# Variants of an antibody Fv against a winged helix DNA-binding domain-containing protein

The target was a winged helix DNA-binding domain-containing protein: MPELPELNPVIHGKLRLALLSLLSGVDEAEFTWLRSRTGSTDGNLGAQLMKLEEAGYVTVEKRFVQRKPQTLYRMTEAGRAALTEYVQALKQLLGGAIVS

The starting Fv, with its heavy and light chains each numbered sequentially, was: VH: EVQLVESGGGLVQPGGSLRLSCAASEITFENALLRWVRQAPGKGLEWVSDILNSGNTNYADSVKGRFSISRDNSKNTMYLQMSDLRAEDTAVYYCARLKYKGNDVNEVWGQGTTVTVSS VL: DIQMTQSPASLSASVGDRVTISCQASQDVRLFLNWYQHKPGRAPKLLIFDSKYLHTGVPSRFSGSGSGTHFTLTISSLQPEDIATYYCLQVSPFPGTFGGGTKVEIK

This is the structural model for those sequences.
């Protein structure tokens, strides 16, 4: 019996999946840009980004531009690989498991 | 200090098998991406295989179907099972461990183990 | 698969010279390009990750730039210890591919 693929639980969440998808499309993103694109609150966005950072999928850089703080996020090599794996598992689950 | 040590290299005849090991000390494989890279004599570096923290594996086309990467985090050890070896697999094999934290990557390499495939 | 074309294949420069090595990807890899230094008898050493970020412990004379399909590694003032072969690597997407390498020598 073929086993159903496991979906990565760090990625399998509405906001975390959306964040990785957005970060896969840009080289880096400011916190405020991610907030505007997701419509999330500062607290929830920060918490979800922290989970991605703890998993090693996202890096964060805090810097100053014109003496104002900026927080920048990027997807790591490990994050890109994990997202690719997640998409492959999801395709297998949806395409291979659906029988008419 | 040496944090990754490859072993299991040697002389093997074409069609033979060999199992390489990469053992970690003072660092952990938990939440890390693990990698094999090789260099044939007189050639450049070639990526061979990755194993993700999830256990998912990816292989270079030149070794797919013949090599199998695996990991045992409880032993802090990664393996490369090589079968149906060919002359072109002759190389120094390096293991590497990549773990991201903050805005940096902790990337550690072993010193390599030599595989020679010869009649 | 993505091909990585690295140039020049070799170069010779004097101590203190600025050295530039380029890497071309056959497809867009965004920033996901790493640079490695490899000396005979030693393991490869990560210099630059994600196109432009200096790995901890790497001298500041090394820098990287580029995005998409064209990338450069620059050594602002070549030192005798920089004699090595330099490689670019992409692993996004799989399979991973190295460039062919650039051998750097001192005149």
């Amino acid at each position: 019996m073929p086993e159903l693929p496991e979906l990565n639980p760090v990625i399998h969440g509405k906001l975390r999946l959306a964040l990785l998808s957005l970060l896969s499309g840009v080289d880096e993103a400011e916190f405020t840009w991610l907030r505007s694109r997701t419509g999330s609150t500062d607290g929830n966005l920060g918490a979800q980004l922290m989970k991605l950072e703890e998993a090693g999928y996202v890096t964060v850089e805090k810097r100053f531009v014109q003496r104002k703080p900026q927080t920048l996020y990027r997807m790591t090599e490990a994050g890109r690989a994990a997202l690719t794996e997640y998409v492959q598992a999801l395709k297998q689950l949806l395409g291979g498991a659906i029988v008419s | 200090e040496v944090q990754l040590v490859e072993s299991g290299g040697g002389l093997v005849q074409p069609g033979g098998s060999l199992r390489l090991s990469c053992a970690a000390s003072e660092i952990t494989f938990e939440n890390a991406l693990l990698r094999w890279v090789r260099q044939a004599p007189g050639k450049g570096l070639e990526w061979v295989s990755d194993i993700l923290n999830s256990g998912n594996t990816n292989y270079a086309d030149s070794v797919k179907g013949r090599f199998s990467i695996s990991r045992d985090n409880s032993k802090n050890t990664m393996y490369l099972q090589m079968s149906d070896l060919r002359a072109e697999d002759t190389a120094v094999y390096y293991c590497a461990r990549l773990k991201y934290k903050g805005n940096d990557v902790n990337e550690v390499w072993g010193q390599g183990t030599t595989v020679t495939v010869s009649s | 698969d993505i091909q990585m074309t690295q140039s020049p294949a070799s170069l010779s420069a004097s101590v203190g010279d600025r050295v530039t090595i380029s890497c071309q990807a056959s497809q867009d890899v965004r920033l996901f390009l790493n640079w490695y230094q490899h000396k005979p008898g030693r393991a490869p050493k990560l210099l630059i990750f994600d196109s432009k970020y200096l790995h901890t412990g790497v001298p500041s004379r090394f820098s990287g730039s580029g995005s998409g399909t064209h990338f450069t590694l620059t050594i602002s003032s070549l030192q005798p210890e920089d004699i090595a072969t330099y490689y670019c690597l992409q692993v996004s997407p799989f399979p991973g591919t190295f460039g062919g390498g650039t051998k750097v020598e001192i005149k």

All structures and binding effects described here were predicted by computation, and none was measured.

1. The light Arg30→Leu variant was built from the starting design, the first reference, and was predicted to be a far weaker binder. In CDR-L1, the arginine had hydrogen-bonded to the backbone of target Ser24 and Val26 and lain against Gly25 and Val26. A leucine side chain cannot donate such bonds, which may explain why the variant had no reliable pose.

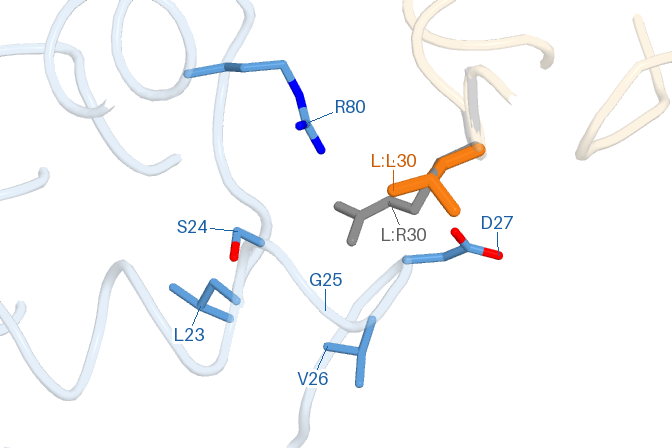
Light Arg30→Leu is overlaid on the reference pose, with the old side chain gray, the new one orange, and target residues including Ser24, Gly25 and Val26 blue. The close-ups each come from a single predicted structure, whose polar contacts are dashed; only those that persist from model to model count as bonds in the text.

2. With heavy Asn103→Val adopted, the target was expected to be held more weakly. This CDR-H3 asparagine had rested against target Glu61. The variant could not be placed with confidence, but a branched, nonpolar side chain plausibly suited that acidic neighbour less well.

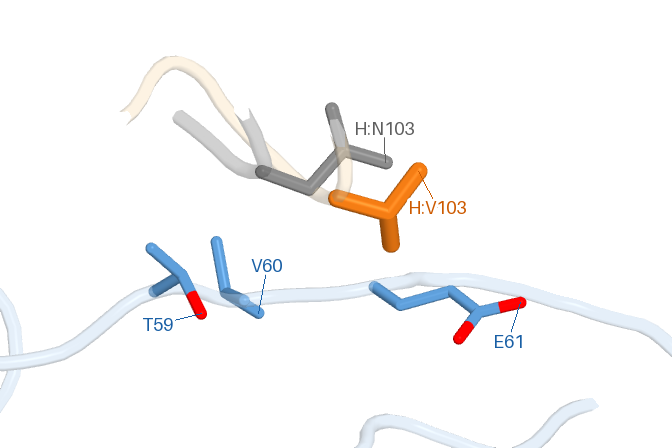
Heavy Asn103→Val is shown beside target Thr59, Val60 and Glu61.

3. When the binder took on light Leu31→Arg, the predicted result was improved binding. The CDR-L1 arginine kept leucine's contact with target Asp27 and added a hydrogen bond to the backbone of Met75. This longer, polar reach apparently outweighed the nearby positive charge of target Arg74 and the loss of light Arg30's bond to target Val26. The variant became the reference.

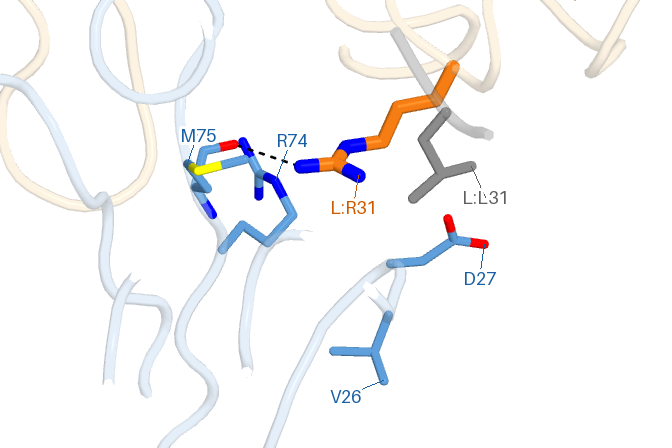
Light Leu31→Arg is shown with target Asp27, Arg74 and Met75.

4. Light Ser92→Tyr left the modelled hold on the target far looser than that of the reference. The CDR-L3 serine had touched and hydrogen-bonded to target Arg80, whereas the variant gave no dependable pose. The large ring may have been hard to accommodate with the surrounding residues unchanged.

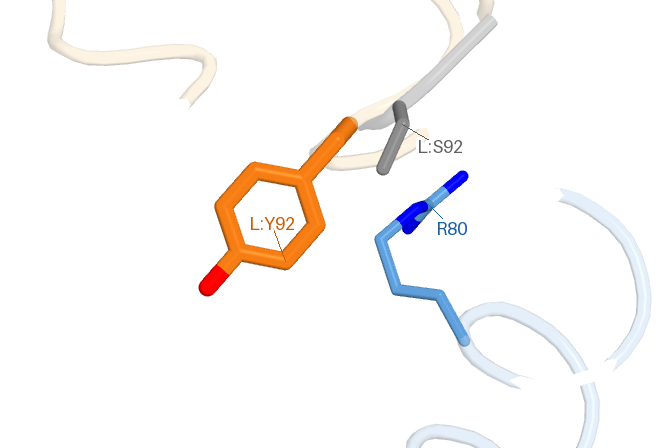
Light Ser92→Tyr is shown next to target Arg80.

5. Built from the reference, the heavy Leu52→His variant was computed to be much the weaker binder. The CDR-H2 leucine had lain against Ala81 and Glu85 on a target helix. No trustworthy pose emerged for histidine, whose rigid, polar ring probably fitted that surface less well.

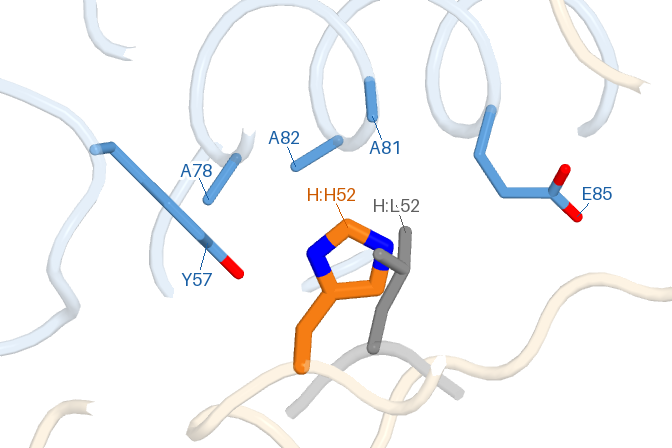
Heavy Leu52→His is shown with target Ala78, Ala81, Ala82 and Glu85.

6. With light Asp50→Glu, Ser92→Tyr and Gly96→Tyr adopted together, the target was predicted to be held more tightly. Light Glu50 preserved the CDR-L2 salt bridge to target Arg74. In CDR-L3, Tyr92 lay against target Arg80 and bonded to it through its own backbone, while light Tyr96 gave that arginine a hydrogen bond where glycine had made no steady contact. Light Tyr92 had fared badly alone, so its effect evidently depended on its companions. All three mutations passed into the new reference.

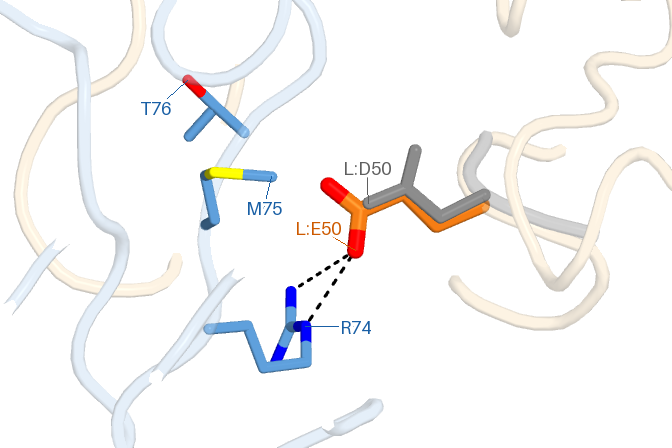
Light Asp50→Glu is shown with target Arg74, Met75 and Thr76.

7. When the binder acquired light Arg31→Tyr, Tyr53→Lys and Val91→Lys, the result was a large predicted loss of binding. Light Tyr31 kept the bond to target Met75 but lacked the salt bridge that arginine had by now formed with target Asp27. Light Lys53 gave up the contact with target Arg74. Light Lys91 paired with target Glu77, which valine had only touched, but the pose shifted and heavy Arg35 lost its own bridge to that glutamate. A new salt bridge thus came at the expense of established ones.

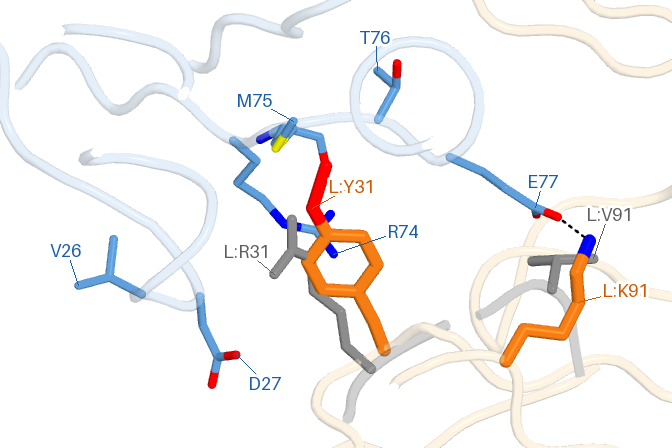
Light Arg31→Tyr and Val91→Lys are shown with target Asp27, Arg74, Met75 and Glu77.

8. Heavy Leu52→Arg with light Val91→Glu left the computed hold far looser than in the reference. Both mutations put charge where nonpolar side chains had met the target, the leucine at Ala81 and Glu85 and the valine at Glu77. Repulsion between light Glu91 and target Glu77 was plausible, but there was no reliable pose to support it.

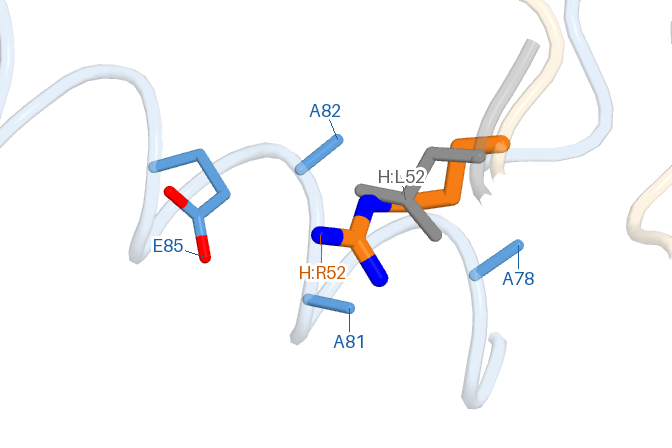
Heavy Leu52→Arg is overlaid on the reference pose near target Ala81 and Glu85.

9. The variant carrying heavy Gly102→Ser and light Pro93→Ala was built from the reference and was predicted to be the stronger binder. The CDR-H3 serine, like glycine, only grazed target Glu53, Thr59 and Val60, and light position 93 made no steady contact in either form. Target Arg80 gained a hydrogen bond from light Tyr92 and lost one from light Tyr96. These contacts did not explain the gain, which may have reflected loop conformation. The variant became the reference.

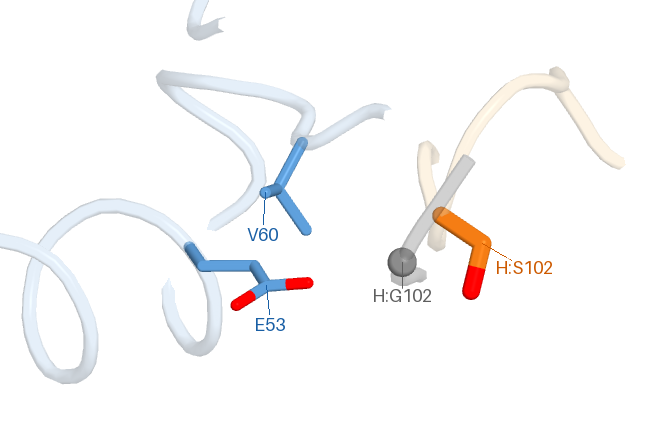
Heavy Gly102→Ser is shown with target Glu53 and Val60.

10. With light Arg31→Trp in place, the target was expected to be held more weakly. Tryptophan rested against target Val26 and Asp27, but arginine's salt bridge to Asp27 and bonds to the Val26 and Met75 backbone were gone. Aromatic bulk seemed a poor substitute for these polar contacts.

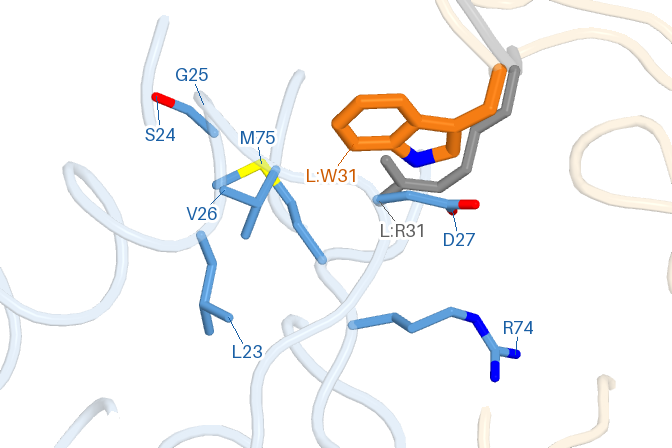
Light Arg31→Trp is shown with target Val26, Asp27, Arg74 and Met75.

11. Giving the binder light Arg30→Ile, Glu50→Asp and Tyr92→Asn resulted in a large loss of predicted binding. Isoleucine lost arginine's bonds to the backbone of target Ser24 and Val26 and its salt bridge to Asp27. Light Asp50 scarcely reached target Arg74, and light Asn92 still bonded to target Arg80 but no longer packed against it. The light chain appeared to loosen at several points, and no single mutation could be blamed.

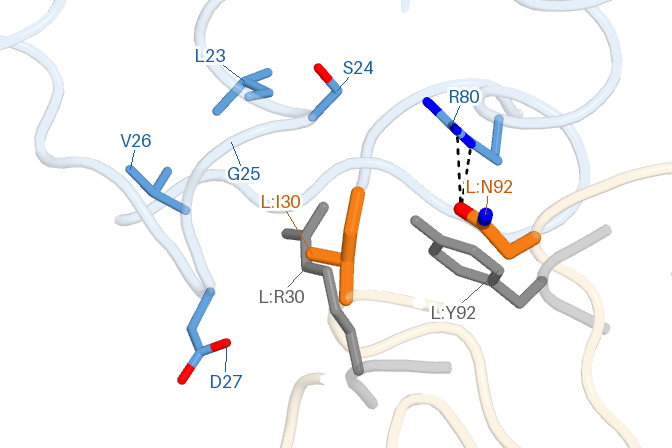
Light Arg30→Ile and Tyr92→Asn are shown with target Ser24, Val26, Asp27 and Arg80.

12. Heavy Arg35→His and Tyr100→Leu, together with light Arg30→Asn, left the modelled hold far looser than that of the reference. Heavy Arg35 in CDR-H1 had formed a salt bridge with target Glu77. Heavy Tyr100 had hydrogen-bonded to the same glutamate while lying across target Gly56, Thr59 and Thr76 to Ala78. Shortening both, along with light Arg30, probably removed several anchors at once, although the variant's pose was too uncertain to interpret.

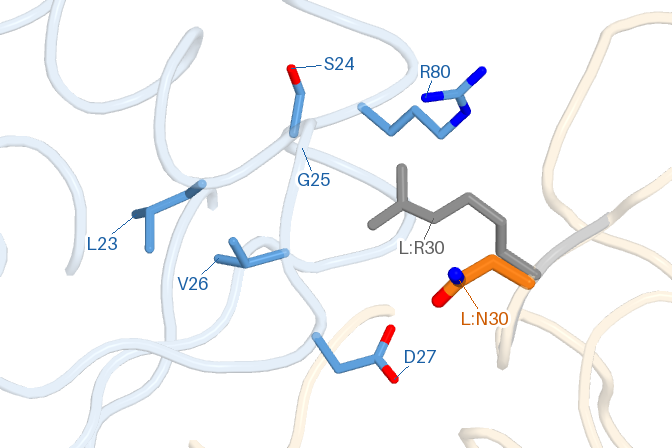
Light Arg30→Asn is overlaid on the reference pose near target Ser24, Val26 and Asp27.

13. Made from the reference, the variant with heavy Ser102→Ala, heavy Asn103→Gly and light Arg30→Tyr was computed to be the weaker binder. Heavy Ala102 stayed at the margin of the interface, while heavy Gly103 exchanged the contact with target Glu61 for bonds from its backbone to target Thr59, Val60 and Arg74. Light Tyr30 made no steady contact. Losing the arginine's interactions may have outweighed the new bonds.

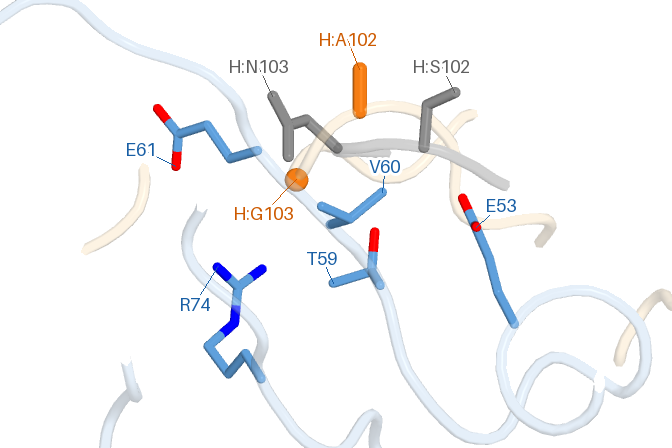
Heavy Asn103→Gly and Ser102→Ala are shown with target Thr59, Val60, Glu61 and Arg74.

14. With light Glu50→Asp adopted, the target was predicted to be held about equally tightly. Either acid formed the salt bridge to target Arg74, although light Arg31 lost a bond to target Val26 in the variant. Side-chain length seemed to matter little here, and the reference kept glutamate.

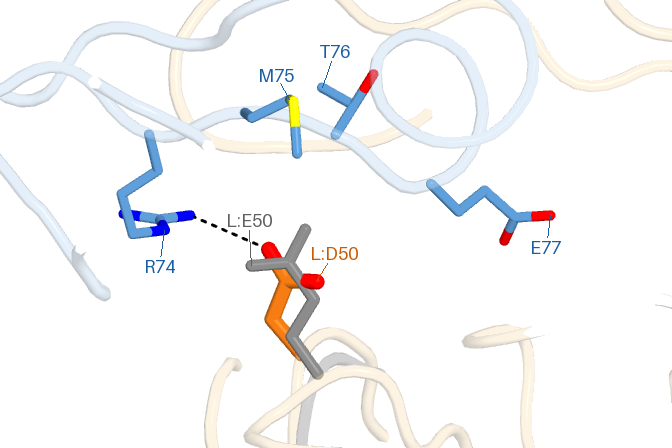
Light Glu50→Asp is shown with target Arg74, Met75, Thr76 and Glu77.

15. When the binder took on light Phe32→Glu, the computed result was a large loss of binding. The CDR-L1 ring had lain against target Glu77 and Arg80. Glutamate formed a salt bridge with Arg80, but the packing vanished, as did the bonds from light Arg31 to target Met75 and from the light Tyr92 backbone to target Arg80. The ring probably helped position its neighbours in a way that a charge pair could not.

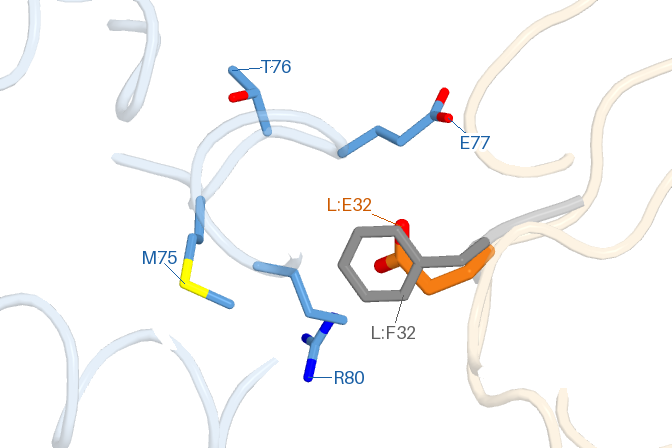
Light Phe32→Glu is shown with target Met75, Glu77 and Arg80.

16. Heavy Ser54→Arg with light Phe32→Leu and Phe94→Leu left the predicted hold far looser than in the reference. Where the CDR-H2 serine had hardly met the target, arginine paired with target Glu6 and touched Pro9. However, light Leu32 kept only the contact with target Arg80, light Leu94 lost target Ala81, and light Arg31 lost its bonds to the target backbone. The new peripheral contacts apparently could not make up for the missing rings.

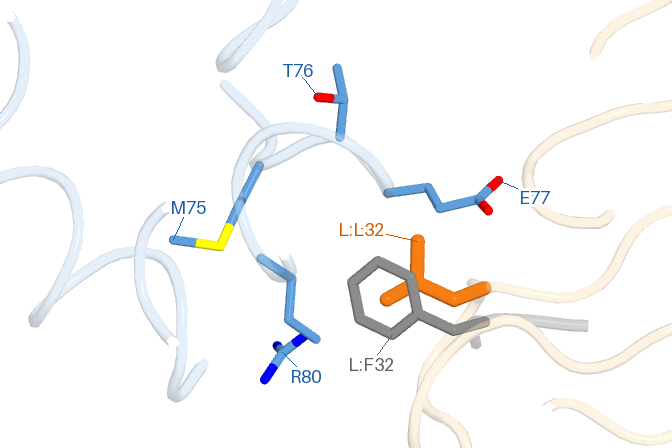
Light Phe32→Leu is shown with target Met75, Glu77 and Arg80.

The best design overall was variant 9: VH: EVQLVESGGGLVQPGGSLRLSCAASEITFENALLRWVRQAPGKGLEWVSDILNSGNTNYADSVKGRFSISRDNSKNTMYLQMSDLRAEDTAVYYCARLKYKSNDVNEVWGQGTTVTVSS VL: DIQMTQSPASLSASVGDRVTISCQASQDVRRFLNWYQHKPGRAPKLLIFESKYLHTGVPSRFSGSGSGTHFTLTISSLQPEDIATYYCLQVYAFPYTFGGGTKVEIK

It carried heavy Gly102→Ser and light Leu31→Arg, Asp50→Glu, Ser92→Tyr, Pro93→Ala and Gly96→Tyr. It was predicted to bind far better than the starting design, with moderate confidence in the modelled interface.

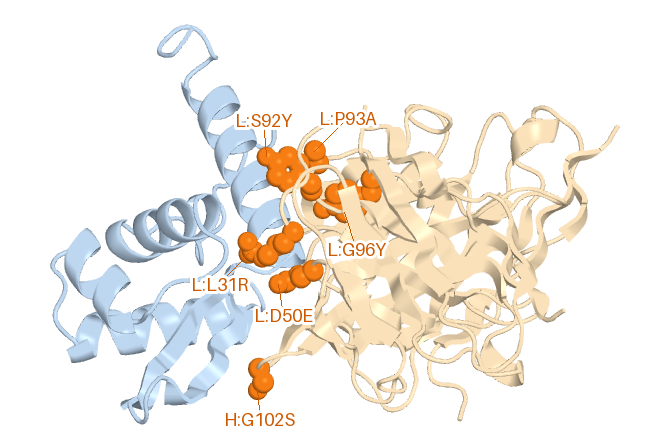
The final complex is shown with the target pale blue, the binder pale orange and the side chains that differ from the start as orange spheres.

On the light chain, the predictions favored arginines at positions 30 and 31, where they could bond to the backbone of target Ser24, Val26 and Met75 and pair with Asp27. They also favored phenylalanine at light 32 against target Glu77 and Arg80, and accepted either acid at light 50 opposite target Arg74. Light Tyr92 and Tyr96 were favored only as part of a combination, as were heavy Ser102 and light Ala93.

On the heavy chain, the predictions preferred leucine at position 52 against the target helix and asparagine over valine at 103. They also supported keeping heavy Arg35, heavy Tyr100 and light Val91 around target Glu77, and the rings of light Tyr53 and Phe94, though these were changed only in groups. They argued against putting nonpolar or aromatic residues in place of the CDR-L1 arginines, and against trading close packing for charge, even where a new salt bridge formed.